# Side-chain changes in a minibinder against a Chromobacterium DUF4262 domain-containing protein

Target sequence: MSEFKYPNERIEEFAGIARQHGVAITHVIGEFAYTNGFESNYDHPEVILALPLNPQIGYSLLEMVHDIIKAGGKIELDKPYDSFLHGDMPVVFKRVPYEQSESHTTVAHAVAQAELGRSARVYQMVLPDRERRLPWDAGYSMTAQKLLYSTLH

Starting binder, 69 residues: MKPRKLALIDELRVPADTSEEEVERRVEEVLRYLRSNGIDDIKVLGPFVGDEYRVVNVLVTNVPLPDLR

The two are predicted to dock like this:
Amino acid sequence: MSEFKYPNERIEEFAGIARQHGVAITHVIGEFAYTNGFESNYDHPEVILALPLNPQIGYSLLEMVHDIIKAGGKIELDKPYDSFLHGDMPVVFKRVPYEQSESHTTVAHAVAQAELGRSARVYQMVLPDRERRLPWDAGYSMTAQKLLYSTLH
Amino acid sequence: MKPRKLALIDELRVPADTSEEEVERRVEEVLRYLRSNGIDDIKVLGPFVGDEYRVVNVLVTNVPLPDLR
């Protein structure tokens, strides 16, 4: 459990919003964005964009993931997706260990705990830099993206 | 086709030692931004206090999805 705890009344309100809409998106203003409700509504890990994006772009990317999941799809780890970004720019999803998500996706964990009795599983939607490089590629340059999936802090 | 509507549970996180005045100023900036874009279905919750941060939640419904799809 994160050291930060929302009042139970607020957790119930958050869970209700996520249930009603299929997903609720949290933008931690100026820092990152993530989904709430994939676990409880679809039995699917939540997704985080671990960088400060224009909010409209972040919402659109996460809703594209929602569209896949609500159609019955599952996001595959370690697979380059070329359908999210223009120019076939690759996106790869990586598992985020709880030790890294605990302090980030706090609403998602609270909602999953209230609805399912467990913390949320979390995938990171890993974006490429402007040169189409992902963090494991030589020359990768996007320092604003946190690598929450990495065990080598 | 109707525009899709988002449900947001946004968070403003500030260091735990941030003054009440600065928290209020930051919240006012967020509210001004949302209202200037025609969003008035807004509910503000908090602050909720943890070890490192103070958190204010800004709940918004019916936000139109941008036309990126």

The site centers on the target's A24–V28 strand and adjoining helices and loops. The binder's first strand pairs with it, while its other strands lie against target F4, R10, E13 and F14. All structures and binding changes are computed by a structure prediction model, not measured. Each mutant is compared with the reference, the best design so far. Residues belong to the binder unless labeled as the target's.

## F48Y and P64W

With F48Y and P64W included, predicted binding tracks the reference closely, and neither is kept. Tyrosine packs against target Y6, P7 and R10 just as phenylalanine does, so its hydroxyl seems to add little. Loop position 64 makes no lasting contact either way.

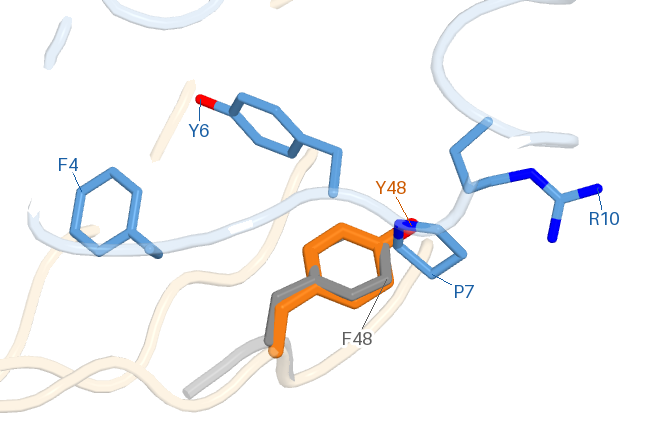
F48Y beside target F4, Y6, P7 and R10, with the old side chain gray, the new one orange and target residues blue. Only one of the repeated predictions is pictured each time, with dashes for its possible hydrogen bonds; the text counts only contacts that most of the models share.

## R4L and E11P

For mutant R4L/E11P, predicted binding is greatly diminished, and the reference stands. No reliable pose emerges. Leucine cannot reproduce R4's salt bridges to target E63 and D67. Proline lacks an amide hydrogen, which may disrupt E11's backbone pairing with target H27 and I29.

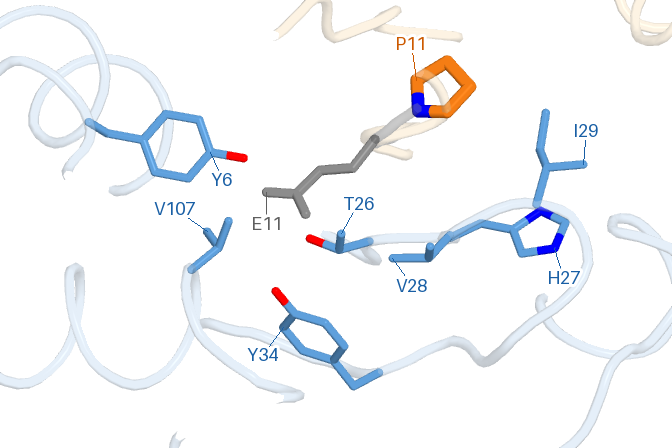
E11P with target Y6 and T26–I29.

## A7R and I9L

Modeling suggests that A7R with I9L costs affinity, and both are dropped. Arginine reaches target I17 but loses contact with target A24 and the backbone hydrogen bond to target I25. Leucine stays against target F14 and V107 but also leaves target A24, suggesting a poorer fit along the strand.

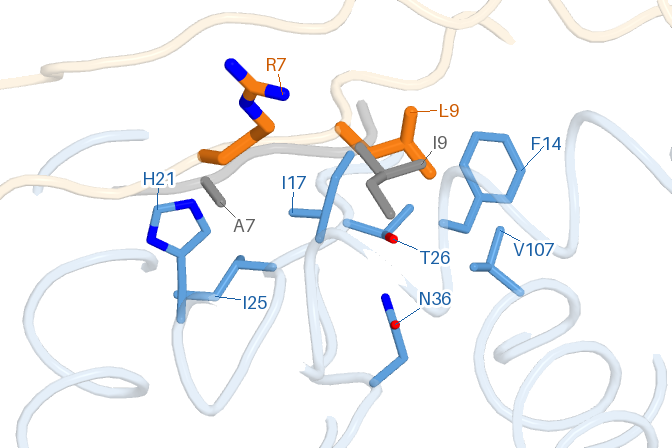
I9L and A7R with target F14, I17, H21, I25 and V107.

## I9A and P66N

With I9A and P66N, the modeled binder holds the target far less tightly, so neither is retained. Alanine preserves the backbone bonds but no longer reaches target A24 or V107, probably underfilling a hydrophobic patch. In the tail, asparagine gives up proline's contact with target Q56.

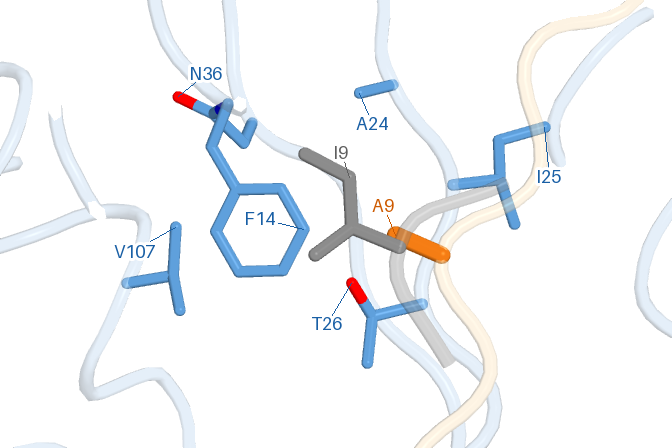
I9A with target F14, A24, T26 and V107.

## L12I, K43D and D51I

The L12I/K43D/D51I binder is a weaker predicted hit and is set aside. On the second strand, K43's salt bridge to target E13 gives way to neighboring negative charges, a plausible penalty. Position 12 still only grazes target I29, while I51 now packs against target E3.

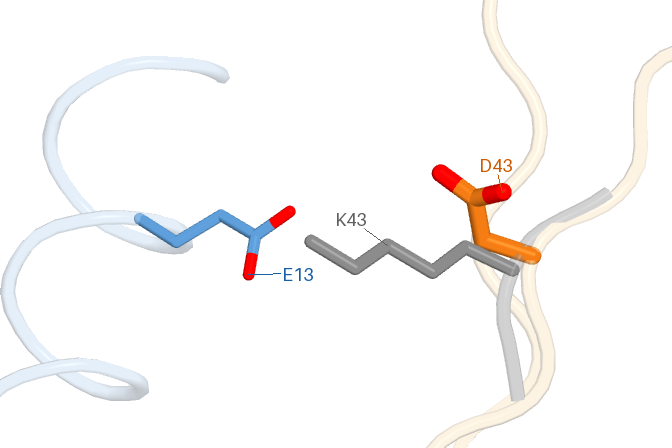
K43D with target E13.

## R13E and F48L

R13E with F48L appears beneficial to predicted binding, and this mutant becomes the reference. Leucine keeps the contacts with target Y6, P7 and R10 and adds target F4, perhaps because it fits more adaptably than a ring. Glutamate loses arginine's hydrogen bonds and sits near the like-charged target E31. The contacts point toward L48, although it is not tested alone.

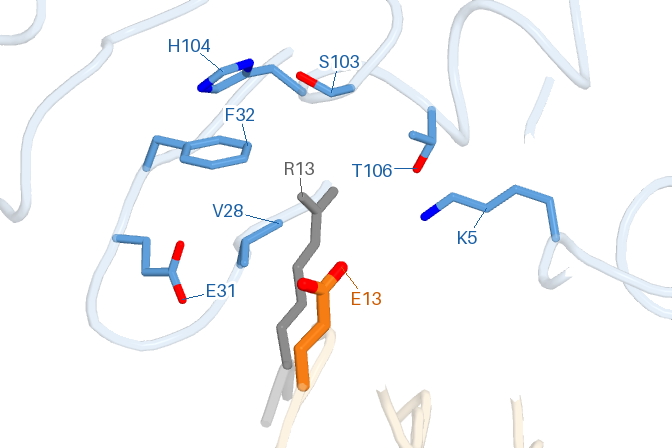
R13E with target V28, E31, S103, H104 and T106.

## K2R, E13R and I39V

With K2R, E13R and I39V included, the binder is expected to outbind the reference, and all are carried forward. R13 regains hydrogen bonds to target T106 and the backbone of target S103 and H104, removing the like-charge pairing. Positions 2 and 39 make no persistent contact here. Arginine's return is the likeliest explanation, suggesting that the preceding mutant gains despite its glutamate. L48 no longer touches target F4.

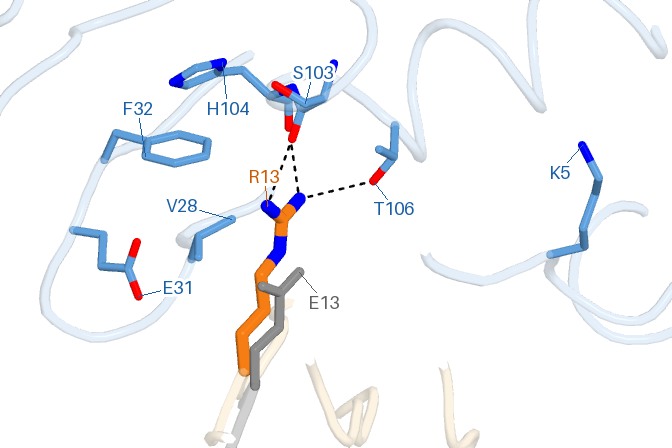
E13R with target V28, E31, S103, H104 and T106.

## A7P and E52Q

For mutant A7P/E52Q, predicted binding is enhanced, making it the reference. Proline keeps alanine's contacts with target H21 and A24 and the backbone bond to target I25, while adding target I17. Its ring may also steady the entry to the first strand. Glutamine removes a like-charge pairing with target E3, along with a backbone hydrogen bond. Either change could contribute.

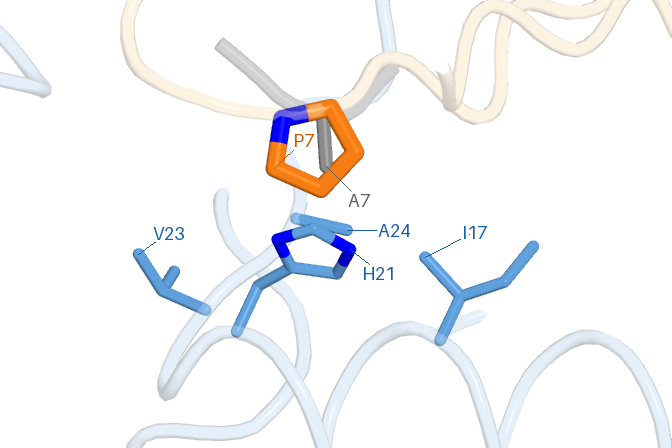
A7P with target I17, H21, V23 and A24.

## P7A, D10W and P64W

Modeling suggests a large loss of affinity upon P7A, D10W and P64W, and none is kept. Alanine loses target I17. Tryptophan at 10 reaches target P55 and Y59 but forfeits aspartate's hydrogen bonds to target H27, which the added packing may not replace. W64 has no stable contact.

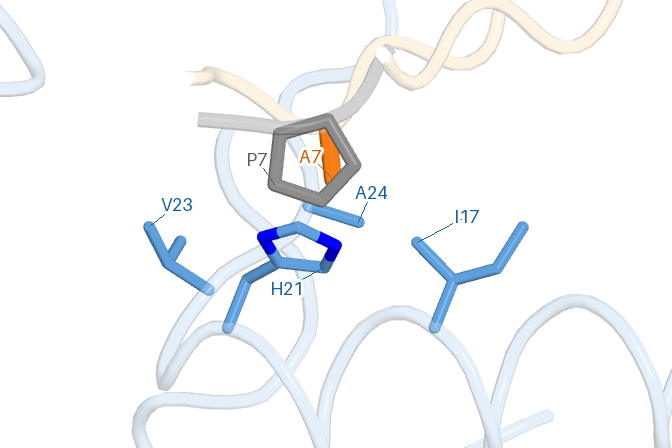
P7A with target I17, H21, V23 and A24.

## P7A and V56Y

With P7A and V56Y, the modeled binder holds less tightly, and the reference remains. Position 7 again loses target I17, as does I9, and L6 leaves target V23. Third-strand position 56 makes no sustained contact, so any effect there is probably indirect.

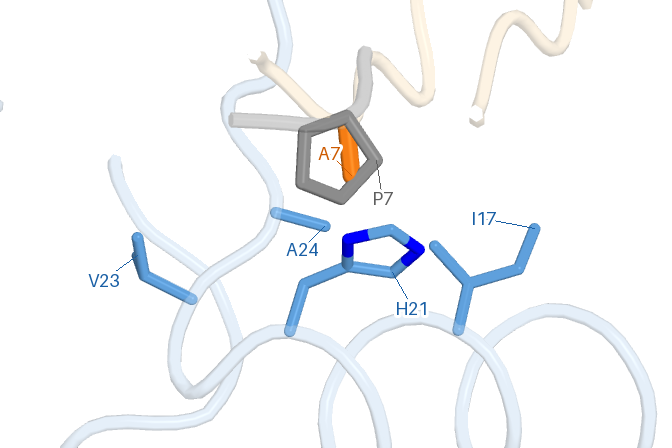
P7A with target I17, H21, V23 and A24.

## L45F and V56Y

The L45F/V56Y binder is a weaker predicted hit and is discarded. On the second strand, phenylalanine adds target E13 to leucine's contact with target R10, while Y56 stays off the interface. Elsewhere some contacts form and others break, leaving no clear explanation.

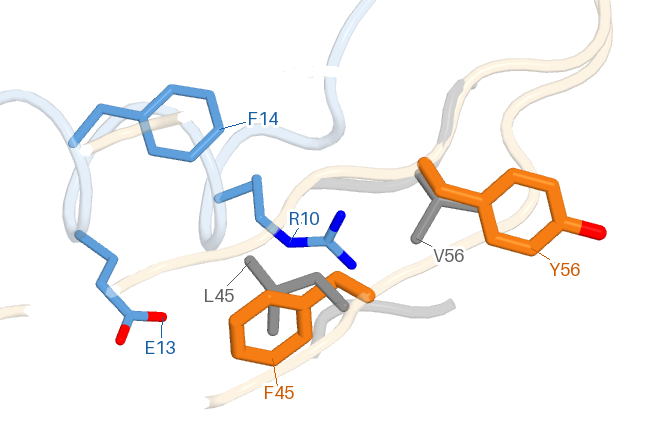
L45F and V56Y with target R10, E13 and F14.

## D10W, L12I and L45F

Together, D10W, L12I and L45F appear strongly detrimental to predicted binding and are not adopted. W10 again sacrifices the hydrogen bonds to target H27, and I12 largely withdraws from target I29. F45 touches more of the helix bearing target R10, yet this evidently does not compensate. Both W10 mutants fare much worse, suggesting that a small polar residue suits this position.

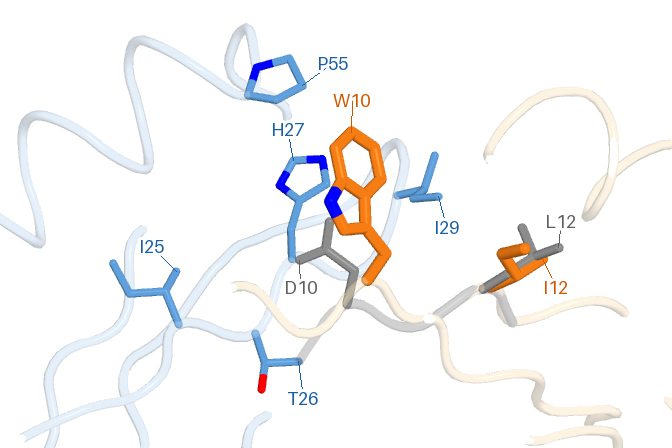
D10W and L12I with target H27, I29 and P55.

## P7A and L45F

With P7A and L45F included, the binder is expected to underperform the reference, which stays. Packing on target I17 and V23 thins again, which may outweigh F45's added contact with target E13 and R4's restored salt bridges.

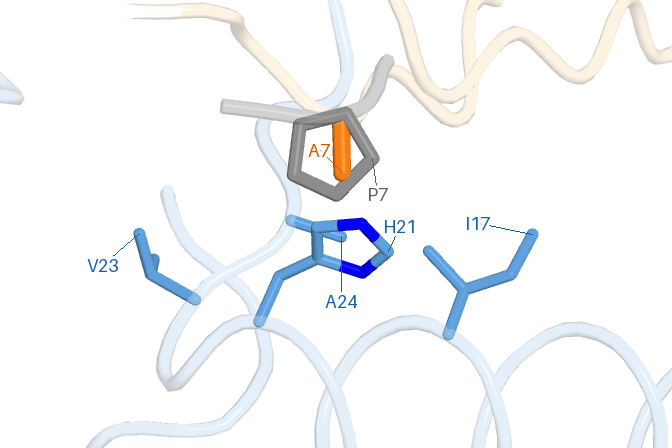
P7A with target I17, H21, V23 and A24.

## E11K and L12I

For mutant E11K/L12I, predicted binding is sharply diminished, and both changes are dropped. Lysine keeps the backbone pairing but trades glutamate's hydrogen bond to target Y6 for one to target T106. I12 loosens from target I29, and I9 loses target I17 and V107. Backbone pairing alone therefore seems insufficient.

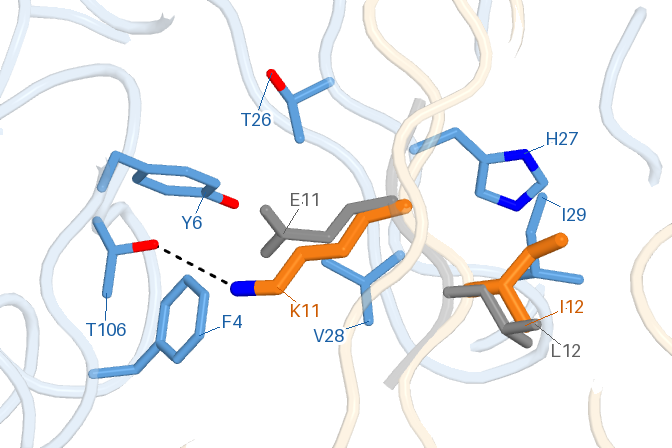
E11K and L12I with target Y6, H27, V28, I29 and T106.

## P7A, L45F and P47E

Modeling suggests that P7A, L45F and P47E together lower affinity, so the reference is unchanged. Alanine again falls short of target I17. F45 now only brushes target R10, as does E47, which forms no salt bridge despite the opposite charge.

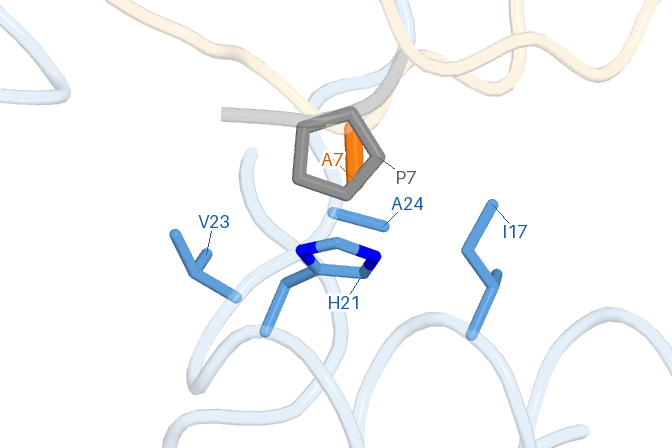
P7A with target I17, H21, V23 and A24.

## P7A, L45F and V56Y

With P7A, L45F and V56Y, the modeled binder holds less tightly, and none is retained. A7 loses target I17, F45 adds target E13, and Y56 makes no steady contact. Every pair of these changes also scores below the reference, so no single one accounts for all the losses.

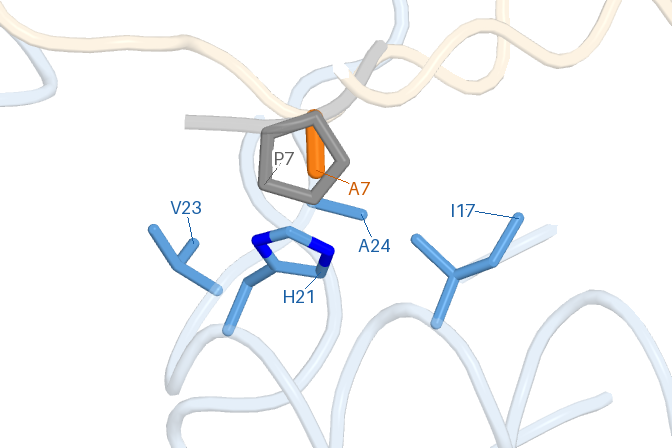
P7A with target I17, H21, V23 and A24.

## The final design

The best design carries K2R, A7P, I39V, F48L and E52Q. Its predicted binding is far better than the starting binder's, and its interface is modeled with confidence.

Final sequence: MRPRKLPLIDELRVPADTSEEEVERRVEEVLRYLRSNGVDDIKVLGPLVGDQYRVVNVLVTNVPLPDLR

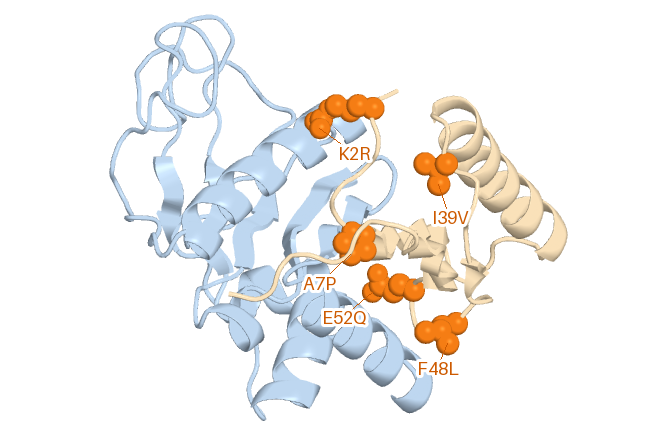
The final complex, with the target pale blue, the binder pale orange and side chains that differ from the start as orange spheres.

## What the target favors

The predictions favor a strand paired with target I25–I29 through the backbone of positions 7, 9 and 11. Because the changes come in groups, individual preferences are inferences. Position 7 suits proline against target I17, H21 and A24, and position 9 suits isoleucine against target F14, A24 and V107. Polar partners follow: D10 for target H27, E11 for target Y6, and R13 for target S103, H104 and T106. Around this strand, the favored design has a positive charge at 43 facing target E13, and leucines at 12, 45 and 48 against target I29, R10 and the Y6–P7 loop, respectively.

The predictions disfavor mutants with leucine or alanine at 9, tryptophan at 10, proline or lysine at 11, isoleucine at 12, or aspartate at 43. Aromatic replacements at 45, 56 and 64 bring no predicted gain in any combination tried, even where they touch more of the target.